User: A phenylalanine lies among the many charged side chains at this site on a Clostridium sigma-70 family RNA polymerase sigma factor. How does a 64-residue minibinder fit around it?

The target: MNTNDEFRRVEAMLYNYKNTLAEIKILKRDLEILENDYRGTGAISYEEKTGKTNAFSSEVENEVIKRAEKIQRLKNKIRLKEIEIENIDDAIESLLDDEQLLVKERYFNKKSNKHVANLFNVAEQTACDYKSKVINKLMPLLISNSDYIQK

The starting binder: SEAERLDRQDAALLRELRAEFAELQRQLAETGDGERQEELQAAIRAVLTRIFKVDMRMERRARQ

Predicted starting complex, target first:
Amino acid sequence: MNTNDEFRRVEAMLYNYKNTLAEIKILKRDLEILENDYRGTGAISYEEKTGKTNAFSSEVENEVIKRAEKIQRLKNKIRLKEIEIENIDDAIESLLDDEQLLVKERYFNKKSNKHVANLFNVAEQTACDYKSKVINKLMPLLISNSDYIQK
Amino acid sequence: SEAERLDRQDAALLRELRAEFAELQRQLAETGDGERQEELQAAIRAVLTRIFKVDMRMERRARQ
Repeated sequence: MNTNDEFRRVEAMLYNYKNTLAEIKILKRDLEILENDYRGTGAISYEEKTGKTNAFSSEVENEVIKRAEKIQRLKNKIRLKEIEIENIDDAIESLLDDEQLLVKERYFNKKSNKHVANLFNVAEQTACDYKSKVINKLMPLLISNSDYIQK
Repeated sequence: SEAERLDRQDAALLRELRAEFAELQRQLAETGDGERQEELQAAIRAVLTRIFKVDMRMERRARQ
């Protein structure tokens, strides 16, 4: 991934910050529904459902395995998104106060460059340059070194 | 609990900071003096920064 791609990837992460938070909440609710179904309120008891036929017993075992795998995949998806948010939060905390405000207004609140320029009482080009400097500071914090090195 | 107490304190602080922000916006809209406008814009940036830090602190606490 080249430097321009990394820059745009960081911008996308910040721009989607609130959407990613909402996705985590939705996925956690999906997980609750799936786990309640599995834990016996909606789940089929292995002992109660099995006649002692090999075919029937194997079908029930496959369903239990499939549900457990689905639950684990959902947990992994949630964890990856939570890690992304935690990394963004930590990276932003390393910034100067005005830099943090720029990220909030420009990316989290999706305000225009003109809005940011007015907020900081600077020309639009100055606000654009400042934004670029902030993204460049975030790149080494948010782009994996192993992914970076492998290119 | 301490987390609930801190949340109540931060919620109260947010209410005060948002009221301060609204007042600063009103004053900015009323002034025509360039020096006063710059002072108000700096104050607005400061209060918005405080609001952001309180919001982030509360959100992190809620995720624990």

Reply: That residue is the target's F108. The binder meets it with F52, on its second helix, which also touches the target's I92, Q100 and K104. To one side, binder R45 and L48 rest against target L101 and L119. To the other, binder K53, R60 and R63 form salt bridges with the target's acidic D97, D90, E93 and D89. All structures and binding changes here come from calculation, not from experiment.

User: Take the starting binder as the incumbent, meaning the best design so far. What does the mutation L48I do?

Reply: Computed binding goes down sharply. Leucine lies against target L101 and L119, whereas the isoleucine variant has no reliably predicted pose. Isoleucine is just as hydrophobic but branches next to the backbone, which may suit both the helix and this patch less well.

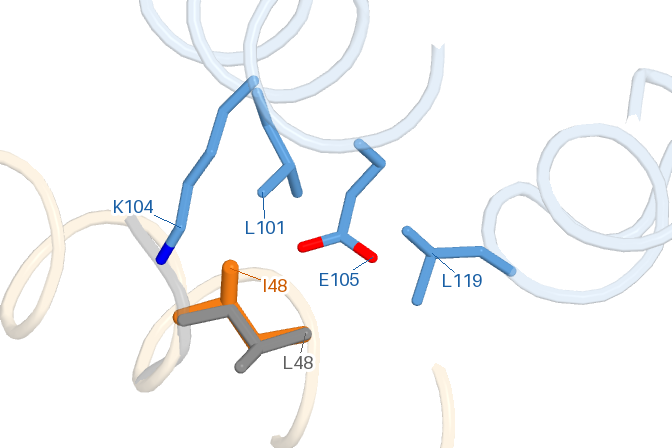
L48I overlaid on the incumbent's pose near target L101 and L119, with the old side chain gray, the new one orange and target residues blue. Here and below, any dashes link polar atoms that lie close in one sampled model; the text follows the consensus of the predictions, so the two can differ.

User: And E59V?

Reply: The calculation strongly disfavors it. The glutamate only grazes target L21, and with valine the binder cannot be placed with confidence. So light a contact does not explain the loss, though valine's low helix propensity could contribute.

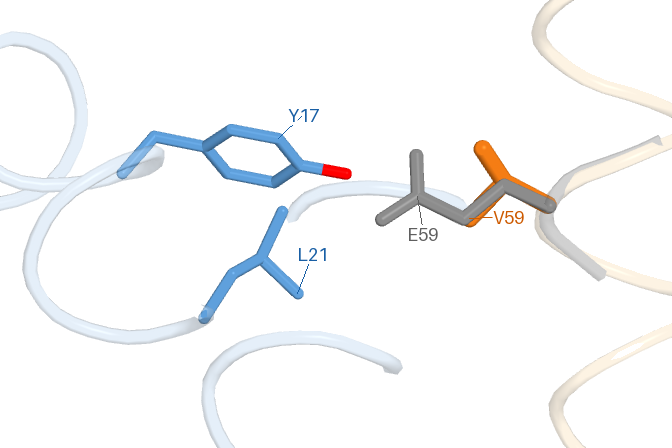
E59V overlaid on the incumbent's pose, near target Y17 and L21.

User: What about L48M?

Reply: Computed binding goes up, and this variant becomes the incumbent. Methionine keeps leucine's contacts with target L101 and L119 and also reaches target E105. Its longer, unbranched side chain probably molds itself to this surface more fully.

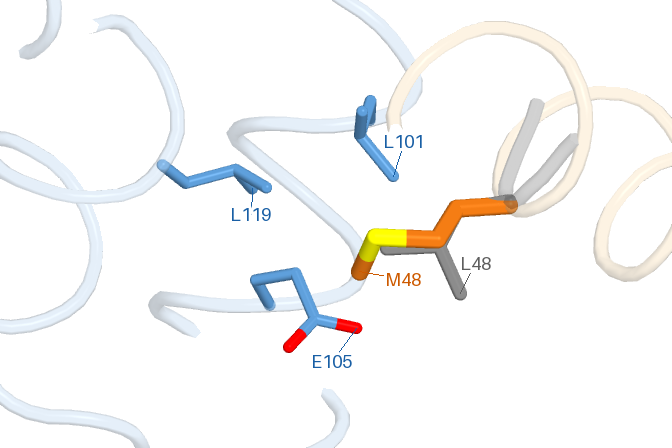
L48M beside target L101, E105 and L119.

User: Suppose E38D, T49R, E59M and R63H are made together.

Reply: The set is predicted to be highly deleterious. In the incumbent, E38 brushes target N121, T49 touches target D97, E59 touches target L21, and R63 pairs with target D89. The variant yields no dependable pose. Histidine, shorter and mostly uncharged, would struggle to keep that salt bridge, but no single mutation can be blamed.

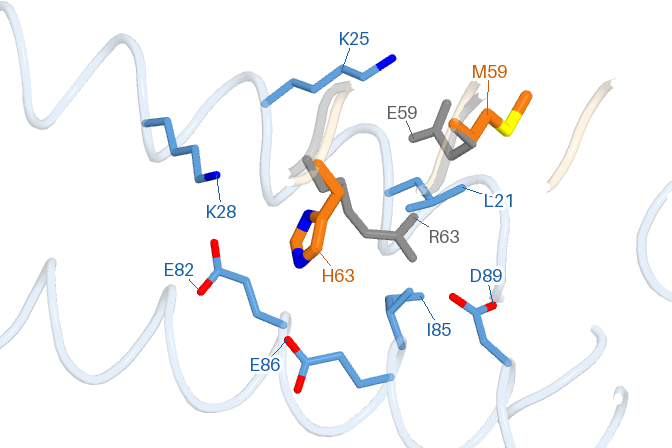
R63H and E59M overlaid on the incumbent's pose, near target L21, I85 and D89.

User: How does M56Q fare?

Reply: It is disfavored by the calculation. Methionine rests against target D89, while glutamine hydrogen-bonds to the backbone of target F120 and touches target V122, with the binder in a different pose. The nonpolar methionine may help hold the original arrangement.

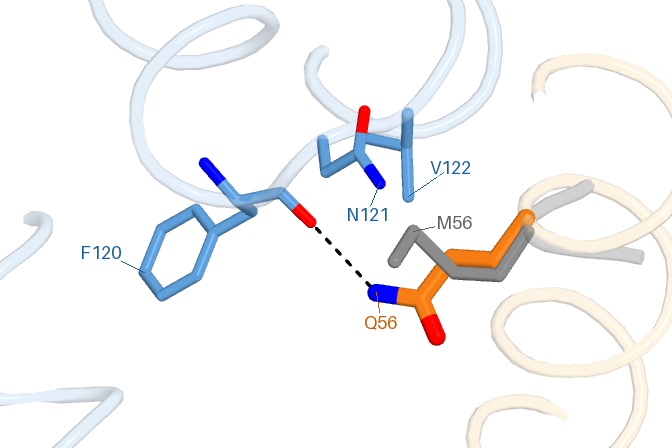
M56Q near target F120, N121 and V122, with the old binder overlaid on the new pose.

User: What happens with E38L, R45Y, M48N and F52W?

Reply: Computed binding falls steeply, and no trustworthy pose emerges. Besides E38's light touch on target N121, this alters three central residues: R45 against target L101, L119 and F120, M48 beside it, and F52 against target F108. A polar asparagine among leucines or an oversized tryptophan could each do harm, but their effects cannot be separated.

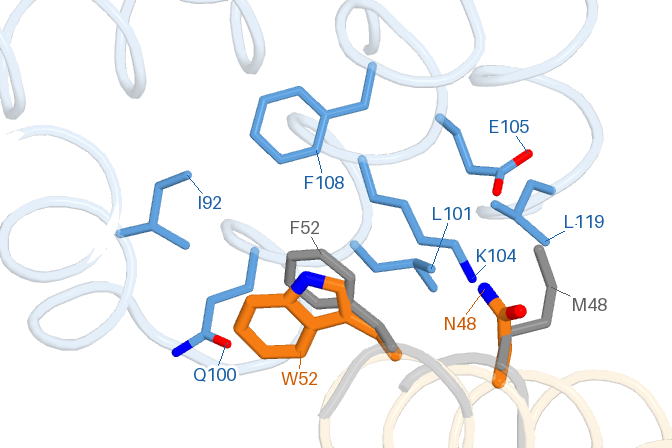
F52W and M48N overlaid on the incumbent's pose, near target L101, K104, F108 and L119.

User: And M48A alone?

Reply: The calculation disfavors it heavily. Methionine spans target L101, E105 and L119, whereas with alanine the binder's placement is uncertain. Alanine suits helices well, so the likelier problem is that a methyl group leaves this patch uncovered.

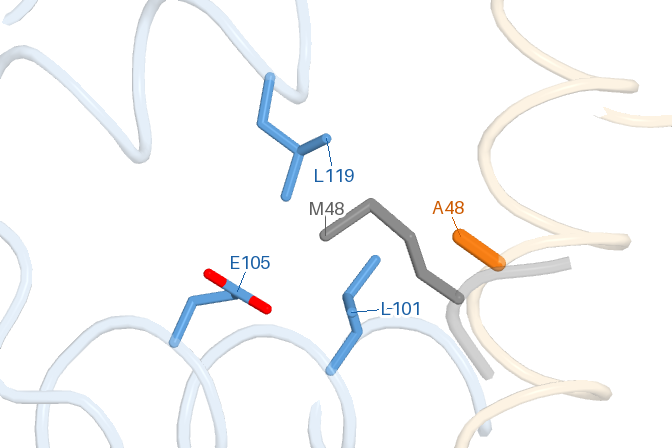
M48A with target L101, E105 and L119.

User: What does R45W do?

Reply: It is predicted to be strongly deleterious. Arginine lays its long chain against target L101, L119 and F120 and hydrogen-bonds to the backbone of L119. The tryptophan variant has no reliable pose. Its rigid ring presumably cannot combine nonpolar contact and hydrogen bonding in the same geometry.

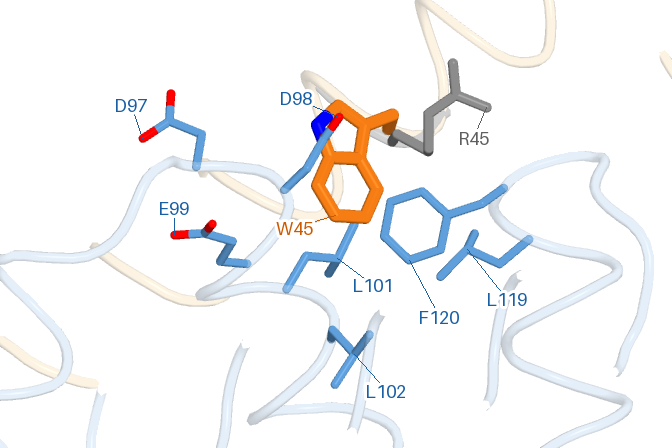
R45W overlaid on the incumbent's pose, near target L101, L119 and F120.

User: Consider E38D, R45V, E59K and R60Q.

Reply: Computed binding drops a long way, leaving no credible pose. Valine cannot make R45's hydrogen bond, and neutral glutamine cannot make R60's salt bridges to target D89, D90 and E93. Either loss might matter, as might the changes beside target N121 and L21.

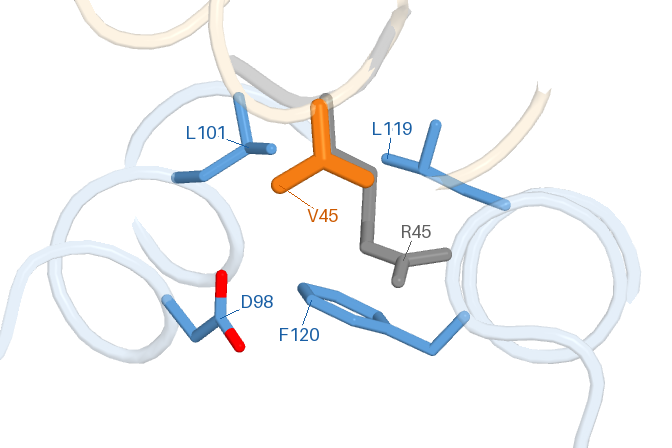
R45V overlaid on the incumbent's pose, near target D98, L101, L119 and F120.

User: What is predicted for M56Y?

Reply: A large fall in computed binding. Tyrosine touches target D89, as methionine does, and even adds a hydrogen bond to it, so the contacts do not account for the result. As with glutamine, a polar group here may be a poor trade for a flexible, nonpolar chain.

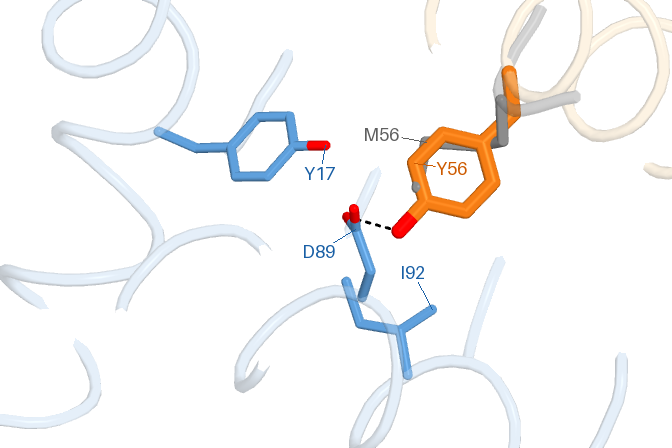
M56Y beside target Y17, D89 and I92.

User: How about I51Q, E59D, R60W and R63W?

Reply: This variant is strongly disfavored, and its pose is unresolved. In the incumbent, I51 skims target K104, E59 touches target L21, and both arginines pair with target D89. Replacing two positive charges with bulky rings beside an acidic patch is a plausible cause, though it is not tested separately.

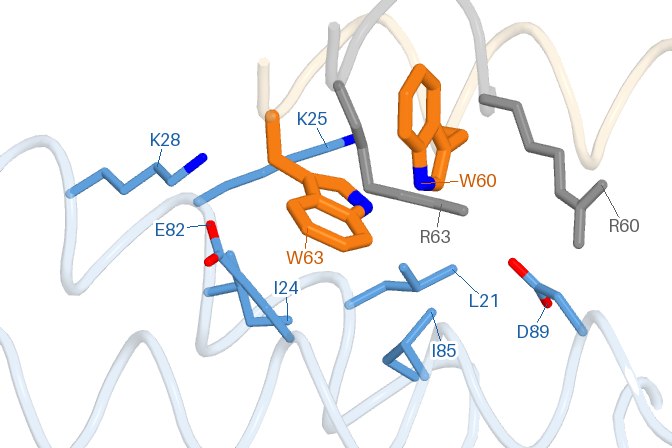
R63W and R60W near target L21, I85 and D89.

User: And E38V, R45M, M56I and R63S?

Reply: Together they send computed binding far down, with no pose to rely on. Methionine retains much of R45's nonpolar length but cannot donate its hydrogen bond to target L119, and serine gives up R63's salt bridge to target D89. Positions 38 and 56, near target N121 and D89, also become branched, so the cause remains open.

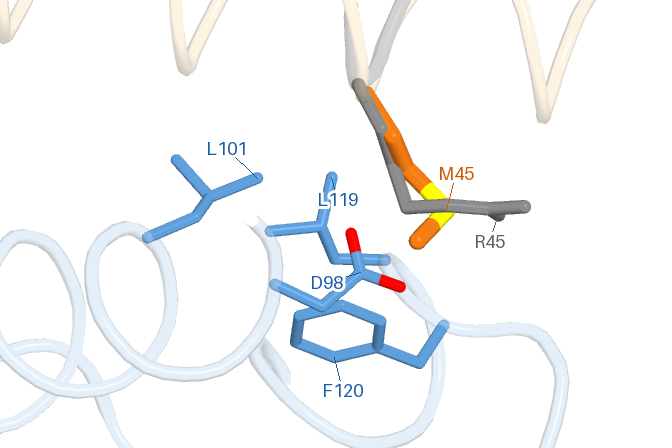
R45M overlaid on the incumbent's pose, near target D98, L101, L119 and F120.

User: What about F21E, on the binder's first helix?

Reply: It is predicted to be beneficial, and it joins L48M in the incumbent. Neither phenylalanine nor glutamate makes persistent contact with the target, so the interface offers no explanation. The effect may be indirect, through the binder's own fold or charge.

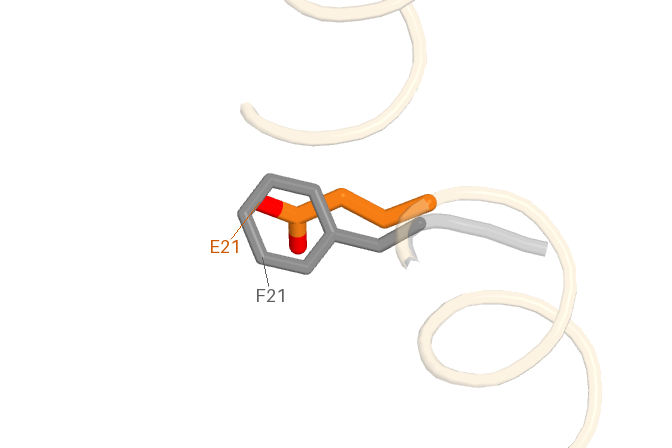
F21E, with no target residue close enough to be drawn.

User: What comes of Q9K, E38R, T49V and D55E?

Reply: The calculation favors them, and all four carry forward. Valine keeps threonine's contact with target D97 and adds target L101, a natural partner for a nonpolar group. D55 has no lasting partner, but the longer glutamate forms a salt bridge with target K104. Position 38 still only brushes target N121, and position 9 stays out of the interface. The new contacts are plausible contributors, but the credit belongs to the set.

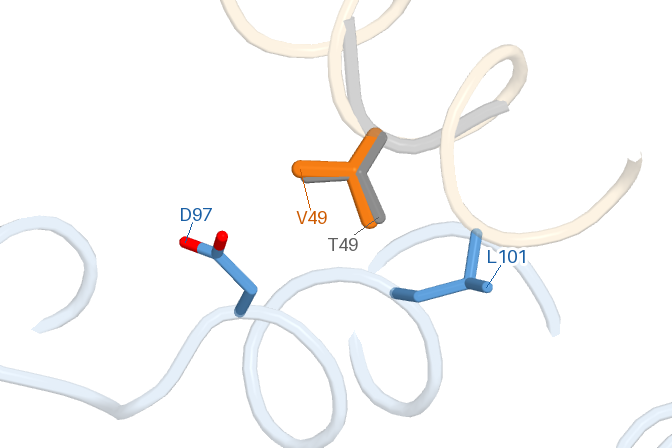
T49V beside target D97 and L101.

User: What does E59M do by itself?

Reply: It is predicted to be about neutral, so the incumbent keeps E59. Glutamate touches target L21, and methionine touches target Y17 instead. The charge seems dispensable here. Given the valine result, a long, helix-friendly side chain may be what counts.

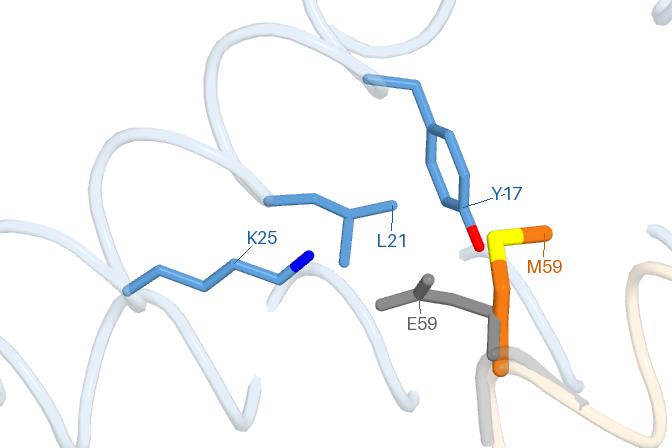
E59M near target Y17, L21 and K25.

User: And M48Y?

Reply: Computed binding goes down, and methionine stays. Tyrosine still meets target L101 and L119 but loses target E105. Elsewhere, binder R60 gains a hydrogen bond to the backbone of target D89, which does not make up the difference. A rigid ring probably follows this surface less closely than methionine does.

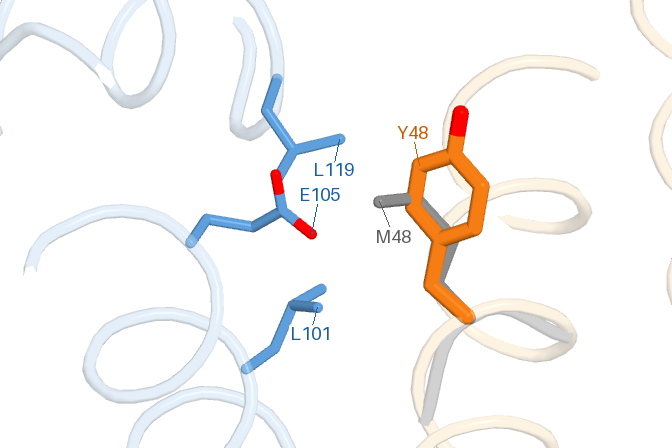
M48Y beside target L101, E105 and L119.

User: Which design comes out best overall?

Reply: The one carrying Q9K, F21E, E38R, L48M, T49V and D55E. Its computed binding is far above that of the starting binder, and its interface is predicted with confidence.

Its sequence: SEAERLDRKDAALLRELRAEEAELQRQLAETGDGERQRELQAAIRAVMVRIFKVEMRMERRARQ

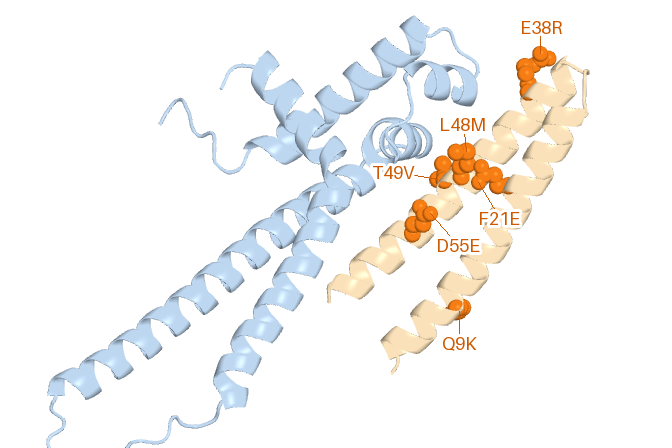
The final complex, with the target pale blue, the binder pale orange and the side chains that differ from the start as orange spheres.

User: So what does this target want from a binder?

Reply: The predictions favor a helix with a nonpolar center and matching charges around it. Binder position 48 does best with flexible methionine against target L101, E105 and L119. R45 supplies both a long chain and a hydrogen bond to the backbone of target L119. F52 and M56 meet target F108, although F52 is never changed alone.

Around that center, the favored design pairs K53 with target D97, and R60 and R63 with the acidic patch around target D89. V49 against target L101 and E55 opposite target K104 belong to a favored set, and position 59 accepts glutamate or methionine.

The calculations argue against isoleucine, alanine or tyrosine at binder position 48, tryptophan at 45, glutamine or tyrosine at 56, and valine at 59. Every variant that removes R60 or R63 is also disfavored, though always alongside other mutations.